# Nanobody changes against a Tc1-like transposase DDE domain

The target was a bacterial Tc1-like transposase DDE domain-containing protein.

Target sequence: MAVDEALKGNRNNLPVLVMFQDEARFGRLSLPQRCWAPAPMRPVVVQGVVREYSYTYAALAPMSGEMDWMIASSMNTTEMTAFLRHVGSRHSDQFVVMVLDGAPSHRAIQLAIPENMALVRLPPYSPELNPVEHLWDEIREKHFANRVFDSVGAVIAQVVDAIDNWESSPDAVRSLSAWPWIVESLQSS

Starting nanobody, numbered sequentially along the chain: QVQLVESGGGLVQAGGSLRLSCAASGITISTYDMAWYRQDPGKQRALVARISYRGRIYYDDSVKGRFTISRDNAKNTVHLQMNSLKPEDTAVYYCNAQGNYGVAEYWGQGTQVTVSS

Backbone model:
Amino acid sequence: MAVDEALKGNRNNLPVLVMFQDEARFGRLSLPQRCWAPAPMRPVVVQGVVREYSYTYAALAPMSGEMDWMIASSMNTTEMTAFLRHVGSRHSDQFVVMVLDGAPSHRAIQLAIPENMALVRLPPYSPELNPVEHLWDEIREKHFANRVFDSVGAVIAQVVDAIDNWESSPDAVRSLSAWPWIVESLQSS
Amino acid sequence: QVQLVESGGGLVQAGGSLRLSCAASGITISTYDMAWYRQDPGKQRALVARISYRGRIYYDDSVKGRFTISRDNAKNTVHLQMNSLKPEDTAVYYCNAQGNYGVAEYWGQGTQVTVSS
């Protein structure tokens, strides 16, 4: 039903590409000096002031191992629109079926969706159904565990390095994302 | 600073061949989708051929079997071999690179291809 409805947008009969999309936030952590300040308190602001983040939008194609990604300074409809436009233009010879989560950011206000794309939403709060979550898990475990960054630029550089490794390894992307139920669903369609 | 520089255009008789080249600097094309577009006066640029960073190739129906796109990541270049040229292939041809990180898209200056009857 949802995929059939999405495919009605494929008016030019372009080859179909199924992608899964997600966003992730990556922060610099400030490890405050152990609080040796005289009682009664440490400033609450000290722990909270280092809440600078970088956001990464990613889309993975399980069958081909292709991926698209974008670094952003925020997570909102404007950035999501920019990301979808980016994906659509990179796949202008294909019709993209973009599978994304049902997050509240997908309110009644319509995203501007490329003409060669349709959106399919997963059930809300179902990260186990989105293979992009495994990409984030791998990046955090391998590149962010036990790390503290002095700037947002350093966080961005670390994310870029990690994603460059994945982007250059389509077999790894397929292994991460082409789960049996996804493969069976895409092949039987 | 990113530059895409096309070469190889010119005047050719119908039925002839040309080979367009696009040399990239300021980026390493290995993770870029590379494409050739063409534009007639007063029209929008139209996709002629695309080769993805993974090597997936697309051709517009009007050029299938006559044009061949290729990339050489080691030399940071992309080529369009144009055979059996027709007068309707006359256009300005543009090299295009589209990458990730920062929604990067780059265009060359264009090279004129003119096919005489």
């Amino acid at each position: 039903m949802a995929v059939d409805e999405a495919l009605k947008g494929n008016r030019n009969n372009l080859p179909v590409l199924v992608m899964f999309q997600d966003e992730a936030r990556f922060g610099r952590l400030s490890l405050p000096q152990r609080c040796w300040a005289p009682a009664p308190m440490r400033p609450v602001v000290v722990q909270g002031v280092v809440r600078e983040y970088s956001y990464t939008y990613a889309a993975l194609a399980p069958m081909s191992g292709e991926m698209d990604w974008m670094i952003a300074s925020s997570m909102n409809t404007t950035e999501m629109t920019a990301f979808l436009r980016h994906v659509g233009s990179r796949h202008s010879d294909q019709f993209v079926v973009m599978v994304l989560d049902g997050a509240p950011s997908h309110r009644a206000i319509q995203l501007a969706i490329p003409e060669n794309m349709a959106l399919v939403r997963l059930p809300p709060y179902s990260p186990e159904l989105n293979p992009v979550e495994h990409l984030w898990d791998e990046i955090r475990e391998k590149h962010f565990a036990n790390r503290v960054f002095d700037s947002v630029g350093a966080v961005i550089a670390q994310v870029v390095d990690a994603i460059d490794n994945w982007e250059s390894s389509p077999d790894a992307v397929r292994s991460l994302s082409a789960w049996p139920w996804i493969v069976e669903s895409l092949q039987s369609s | 600073q990113v530059q895409l520089v096309e070469s190889g255009g010119g005047l050719v008789q119908a039925g002839g061949s040309l080979r367009l080249s696009c040399a990239a600097s300021g980026i390493t094309i290995s993770t870029y989708d590379m494409a050739w577009y063409r534009q007639d006066p007063g029209k929008q640029r139209a996709l002629v051929a695309r080769i993805s960073y993974r090597g997936r190739i697309y051709y517009d129906d009007s050029v299938k079997g006559r044009f061949t796109i290729s990339r050489d990541n080691a030399k940071n270049t992309v080529h369009l071999q144009m055979n059996s040229l027709k007068p309707e292939d006359t256009a300005v041809y543009y090299c295009n690179a589209q990458g990730n990180y920062g929604v990067a898209e780059y265009w060359g200056q264009g090279t004129q291809v003119t096919v005489s009857s």

All structures, and all verdicts on whether a change strengthened, weakened or maintained binding, were computed rather than measured.

## Trial 1: Y58->R + G99->Y

The nanobody's Y58, in CDR2, lay against the target's loop residue D93, while G99 in CDR3 grazed the target's helical H86 and R90. The variant ranked far worse than the starting design, which remained the template, the design on which the next changes were made. No reliable pose emerged. Tyrosine may have been too bulky for the glycine's place, although losing the ring at 58 could also have mattered.

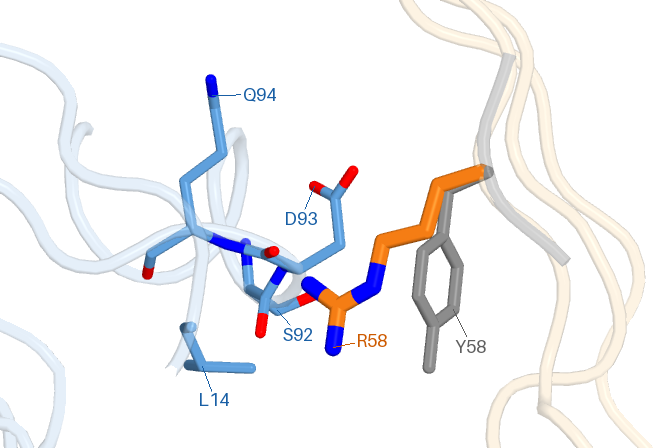
Y58->R near target S92, D93 and Q94, overlaid on the template's pose, with the old side chain gray, the new one orange and target residues blue. Only one of the repeated predictions is pictured each time, with dashes for its possible hydrogen bonds; the text goes by what most predictions agree on, which may be fewer bonds.

## Trial 2: T31->P + D33->G

In CDR1, T31 rested on target E167 and D33 formed a salt bridge with target R90. This pair ranked far below the template and could not be placed with confidence. Glycine removed the charge that complemented R90, and proline restricted the backbone; either could have unsettled the interface.

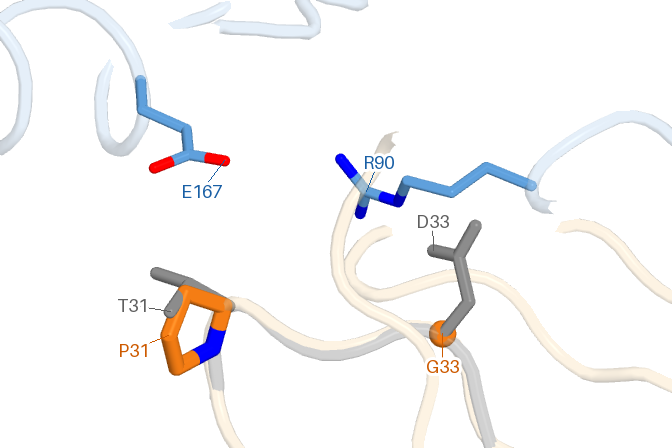
T31->P + D33->G with target R90 and E167, overlaid on the template's pose.

## Trial 3: Q98->E + N100->S

In CDR3, Q98 hydrogen-bonded to target S89 and leaned on R90. N100 lay against target D68 and W69 and hydrogen-bonded to the W69 backbone, H86, R90 and E167. The result ranked far worse, with no dependable pose. Serine was probably too short to span asparagine's partners, though the new charge at 98 was not tested separately.

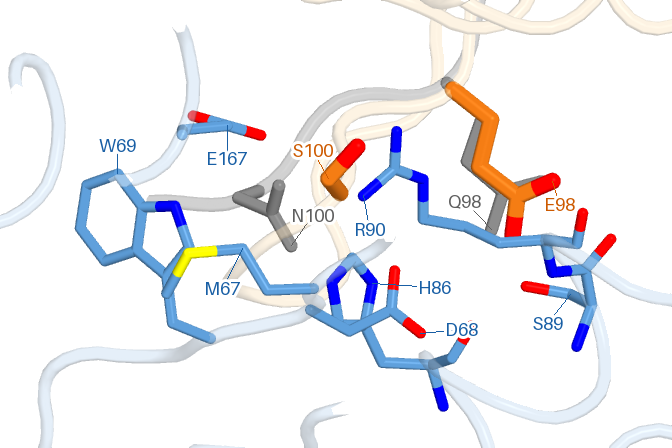
Q98->E + N100->S among target W69, H86, S89, R90 and E167, overlaid on the template's pose.

## Trial 4: Y58->R + N100->K

Y58 touched target D93, and N100 sat in its polar network between the target's W69 strand and H86 helix. The variant ranked far worse and its placement was uncertain. Lysine cannot accept hydrogen bonds as an amide does, and it would have brought positive charge near target R90. Y58->R, shared with the first trial, was also a possible cause.

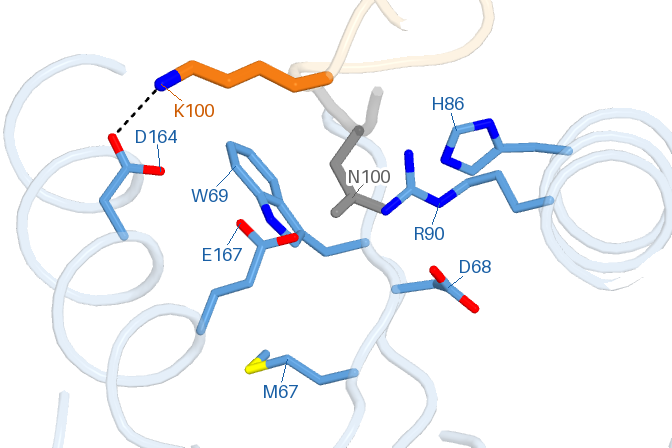
N100->K with target D68, W69, H86, R90 and E167.

## Trial 5: G102->F + V103->P

G102 in CDR3 only brushed target I71, and V103 lay against target M70 and H86. The pair ranked better and became the template.

In a shifted pose, F102 spread across the target's strand residues M70 and A72 and helical T78, E79 and A82, while P103 just reached A82. Both F102 and N100 now made backbone-to-backbone hydrogen bonds with target I71. The nanobody's R54 gained a salt bridge to target D164, while R56 lost its bridge to E66. The ring probably covered surface that glycine had left bare, and proline may have steadied the loop, but their contributions were not separated.

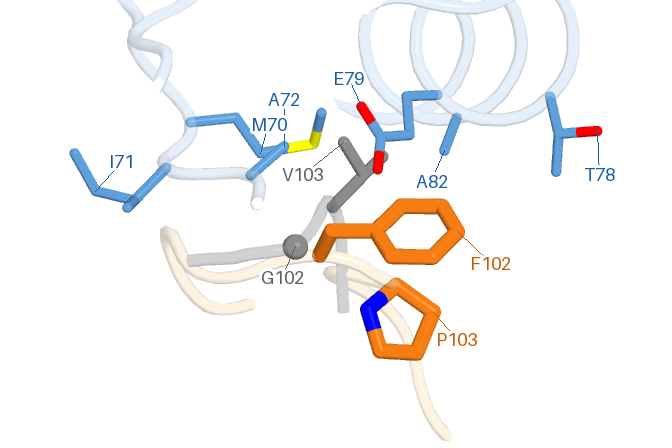
G102->F + V103->P against target M70, I71, A72, T78, E79 and A82, with the earlier nanobody overlaid on the new pose.

## Trial 6: F102->T + A104->S

F102 covered the patch between the target's strand and helix, and nearby A104 touched target M70 and H86. The variant ranked far worse, and the template stood. No trustworthy pose was found. A small, branched threonine could hardly have covered the same area as the ring, and serine added polarity beside the methionine.

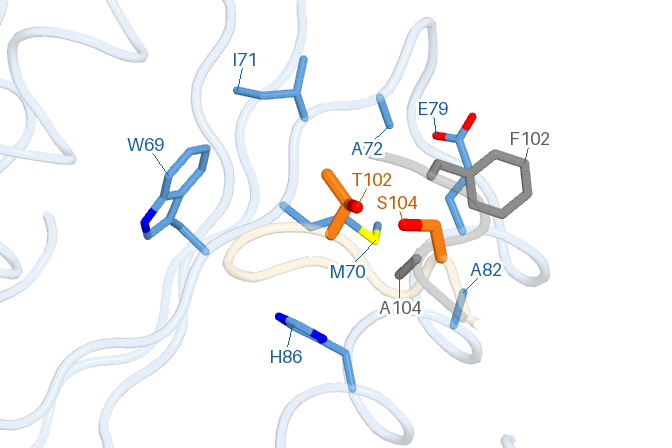
F102->T + A104->S near target M70, A72, A82 and H86, overlaid on the template's pose.

## Trial 7: R54->Y + R56->Y

In CDR2, R54 formed salt bridges with target D164 and E167, hydrogen-bonded to the D164 backbone and touched S168. R56 barely reached target E66. The double change ranked about level with the template and was not kept.

The pose moved, setting Y54 against target S64 and E66 and Y56 against Q94. The nanobody's R50 gained a salt bridge to target D93, while Y53 and Q98 lost hydrogen bonds to target E167 and H86. Gains and losses apparently balanced, suggesting that the R54 salt bridges were replaceable.

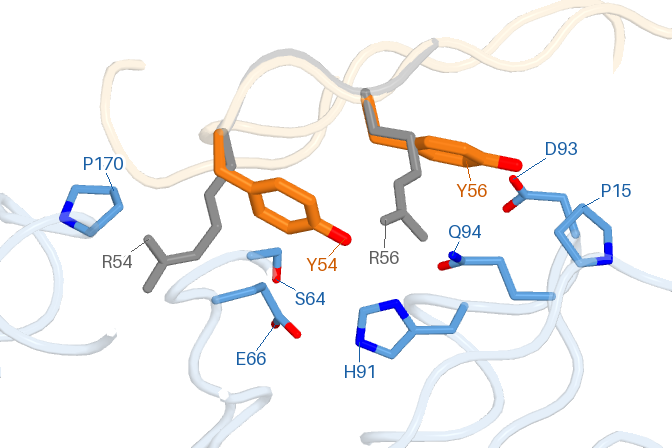
R54->Y + R56->Y near target S64, E66 and Q94, with the earlier nanobody overlaid on the new pose.

## Trial 8: N100->G + F102->T

N100 touched target W69 and hydrogen-bonded to H86, F102 covered the M70 patch, and both paired with the target's I71 backbone. Changing them together ranked far worse and left the pose unresolved. Backbone bonds remained chemically possible, but the side chains that presumably held the loop in position were gone.

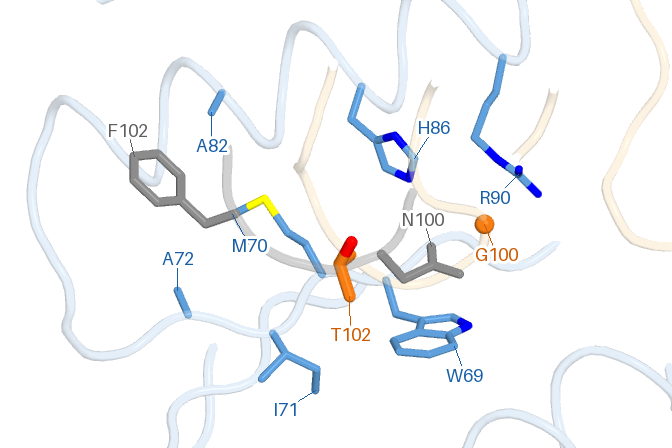
N100->G + F102->T near target W69, M70, I71 and H86, overlaid on the template's pose.

## Trial 9: Q98->L + G99->Q

Q98 hydrogen-bonded to target H86 and S89, and G99 made glancing contact with H86. The variant ranked far worse, without a convincing pose. Leucine's side chain could not supply those bonds, and glutamine at 99 may have crowded the target helix.

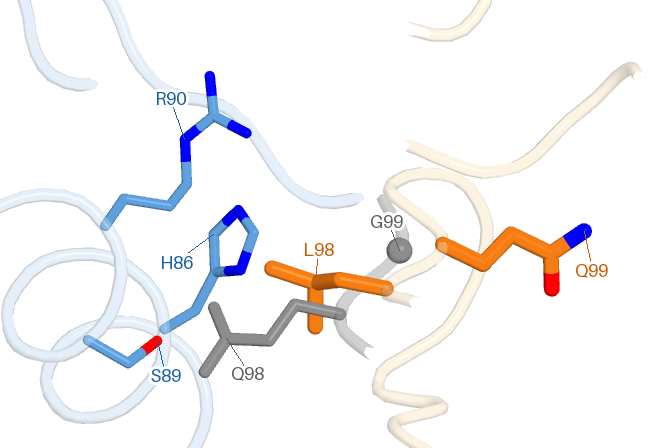
Q98->L + G99->Q beside target H86, S89 and R90.

## Trial 10: F102->N + A104->P

F102 reached from target M70 and A72 to T78, E79 and A82, while A104 met M70 and H86. This variant ranked worse and was set aside. N102 kept the backbone bond to target I71 and added a hydrogen bond to E79, but no longer covered T78 or A82. P104 touched target M70 and A82. The added polar bond seemingly did not repay the lost ring, though proline may have carried its own cost.

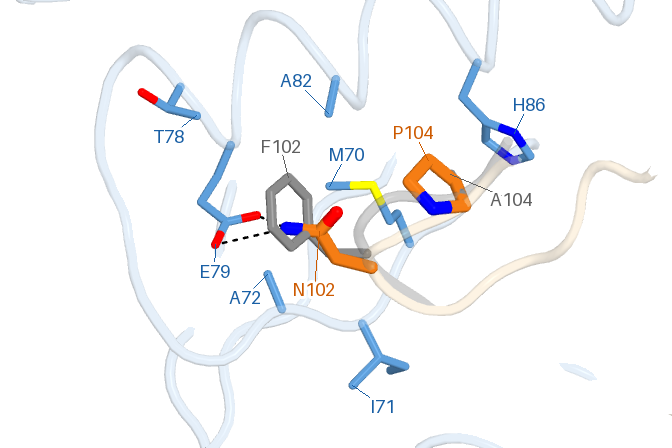
F102->N + A104->P with target M70, A72, E79, A82 and H86.

## Trial 11: N100->I + P103->Y

N100 linked target W69, I71 and H86, whereas P103 scarcely touched A82. The pair ranked far worse, and no pose could be assigned with confidence. Isoleucine offered no side-chain hydrogen bond to H86, and tyrosine replaced a compact, rigid residue with a bulky one. Either could have displaced CDR3.

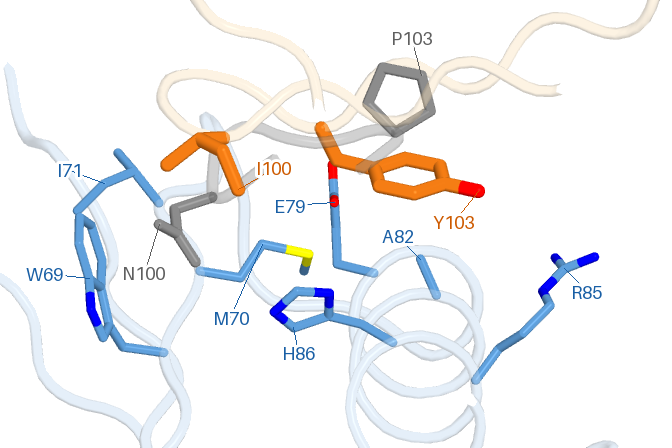
N100->I + P103->Y among target W69, I71, A82 and H86.

## Trial 12: Y32->H + R54->N

Y32 in CDR1 had no lasting contact with the target, while R54 held its salt bridges to target D164 and E167. The variant ranked better and took over as the template.

H32 likewise stayed clear of the target, and N54 only grazed R90. Elsewhere, the nanobody's D33 gained contact with target R90, and Y53 with E167. Removing a long, positive side chain may have let these neighbors settle, but an indirect effect of H32 was also possible.

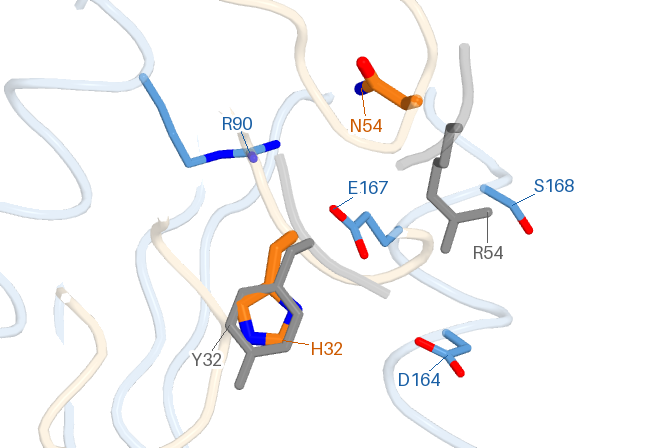
R54->N + Y32->H, with target R90, D164, E167 and S168.

## Trial 13: Q98->E + G99->P

Q98 leaned on target H86 and hydrogen-bonded to S89, with G99 skimming H86. The changes ranked worse and were dropped. E98 hydrogen-bonded to H86 instead, and P99 brushed target M70. N100 exchanged its H86 bond for one to the target's W69 backbone, and F102 lost target T78. Glutamate may have competed for the histidine, or proline may have bent the loop.

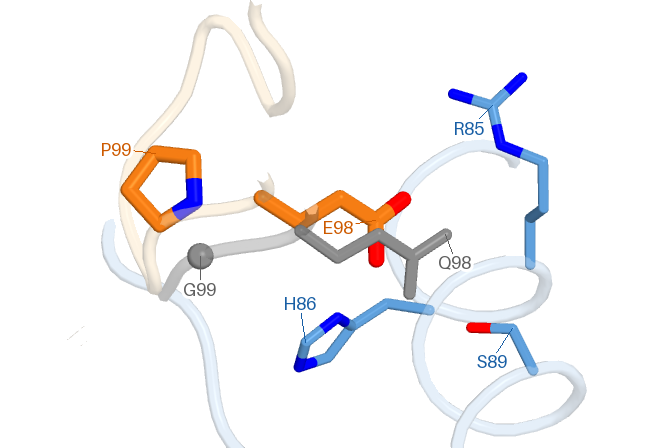
Q98->E + G99->P beside target R85, H86 and S89.

## Trial 14: F102->K + E105->W

F102 occupied its patch around target M70, and E105 in CDR3 formed a salt bridge with the target's helical R85. The variant ranked below the template. In an altered pose, K102 barely met target I71 and W105 lay on S89, while D33 and R50 lost contact with target R90 and S89, respectively. Giving up both the aromatic cover and a charge pair probably loosened the loop's hold.

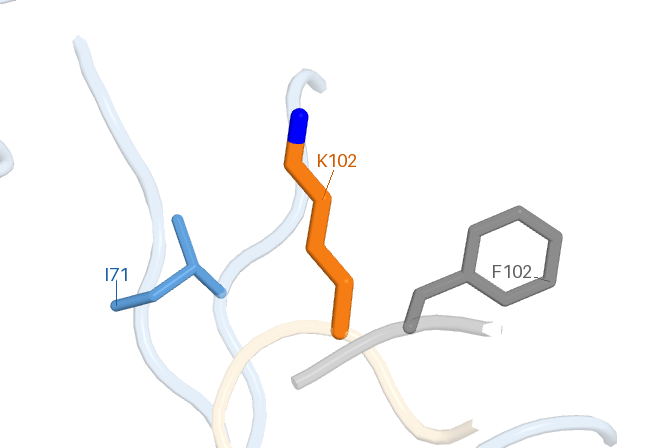
F102->K beside target I71, with the earlier nanobody overlaid on the new pose.

## Trial 15: N54->R + N100->D

N54 lightly touched target R90, and N100 engaged target W69, I71 and H86. The pair ranked far worse and yielded no credible pose. Earlier templates had carried arginine at 54, so suspicion fell mainly on D100. Aspartate matches asparagine in size, but it is charged and lacks the amide's hydrogen-bond donor.

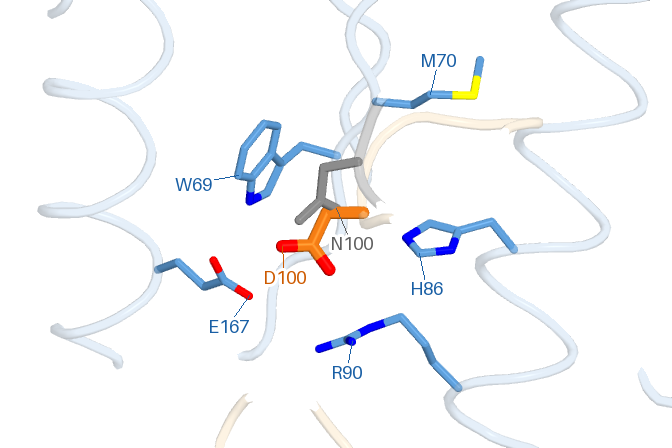
N100->D near target W69, H86, R90 and E167, overlaid on the template's pose.

## Trial 16: N54->R + P103->V

N54 and P103 made only marginal contacts, with target R90 and A82 respectively. Restoring both starting residues ranked worse, and the template was retained.

R54 regained its salt bridges to target D164 and E167, and V103 touched M70 and A82. F102, however, slid off target M70, T78 and E79 toward I71 and S73. Proline may therefore have served to aim the ring, although the arginine could share responsibility. That a pose survived with R54 further implicated D100 in the preceding trial.

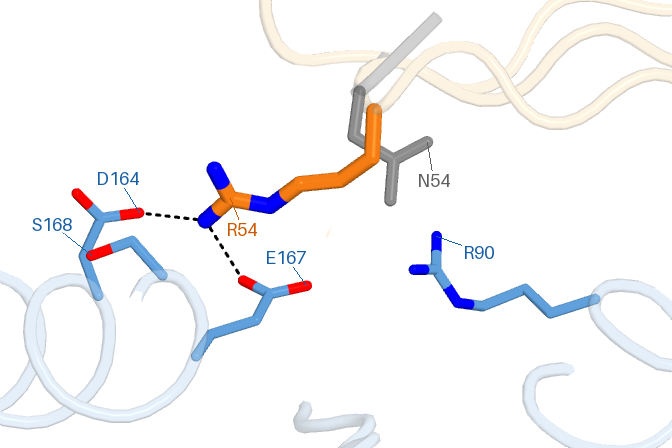
N54->R with target R90, D164, E167 and S168.

## Trial 17: Y101->I + A104->N

In CDR3, Y101 lay against target I71 and the helical I156, while A104 barely reached target M70. This variant ranked better and became the template. I101 kept the contact with I71 but not I156, N104 settled against M70, and F102 lost target T78. Isoleucine is a natural hydrophobic partner for I71, and asparagine reaches farther than alanine, but the contacts did not clearly explain the gain or show which change produced it.

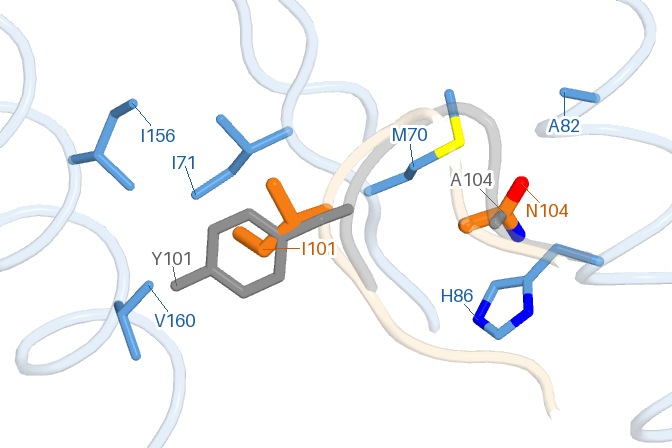
Y101->I + A104->N with target M70, I71, A82 and I156.

## Trial 18: R50->S + Y53->F

In CDR2, R50 rested on target S89 and hydrogen-bonded to its backbone, while Y53 both touched and hydrogen-bonded to target E167. The variant ranked worse and was not adopted. S50 made no steady contact, and F53 lay against target R90 and E167 without a hydroxyl to donate. N100 gained a bond to the target's W69 backbone, which apparently did not offset the polar links lost from CDR2.

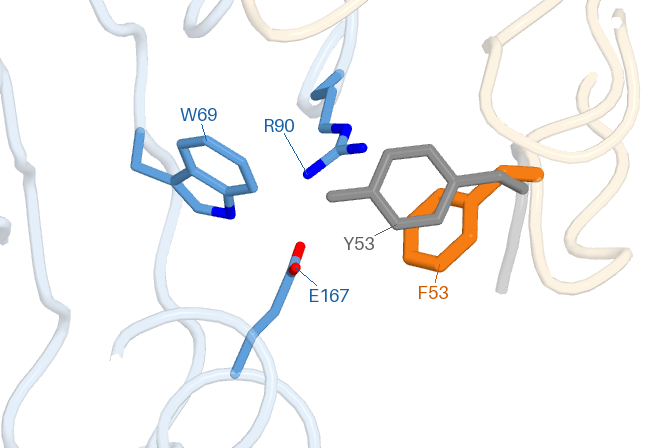
Y53->F beside target W69, R90 and E167.

## The resulting design

The best design came from trial 17 and carried Y32->H + R54->N + Y101->I + G102->F + V103->P + A104->N. It ranked far better than the start, and its interface was predicted with confidence.

Final nanobody: QVQLVESGGGLVQAGGSLRLSCAASGITISTHDMAWYRQDPGKQRALVARISYNGRIYYDDSVKGRFTISRDNAKNTVHLQMNSLKPEDTAVYYCNAQGNIFPNEYWGQGTQVTVSS

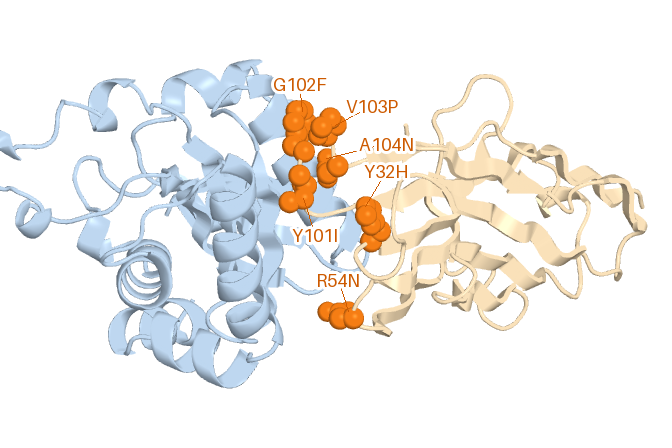
The final complex, with the target pale blue, the nanobody pale orange and side chains that differ from the start as orange spheres.

## What the target wants from a binder

The predictions favored a CDR3 paired with the target's I71 backbone through positions 100 and 102. Asparagine suited 100, where it touched target W69 and bonded to H86, and phenylalanine suited 102, covering target M70, A72, E79 and A82. The preferred loop also had glutamine at 98 for target H86, glycine at 99, hydrophobic isoleucine at 101 against target I71, proline at 103 and asparagine at 104 against target M70.

Around this core, the modelled interface paired the nanobody's D33 with target R90, E105 with R85 and R56 with E66. R50 bonded to the target's S89 backbone, the Y53 hydroxyl served target E167, and Y58 rested on target D93. Salt bridges from position 54 appeared dispensable.

The predictions argued against replacing N100, putting polar residues in place of F102, enlarging G99 or removing the hydrogen-bond donors at 50 and 53. Because every trial combined two changes, these preferences remained inferences about the individual positions.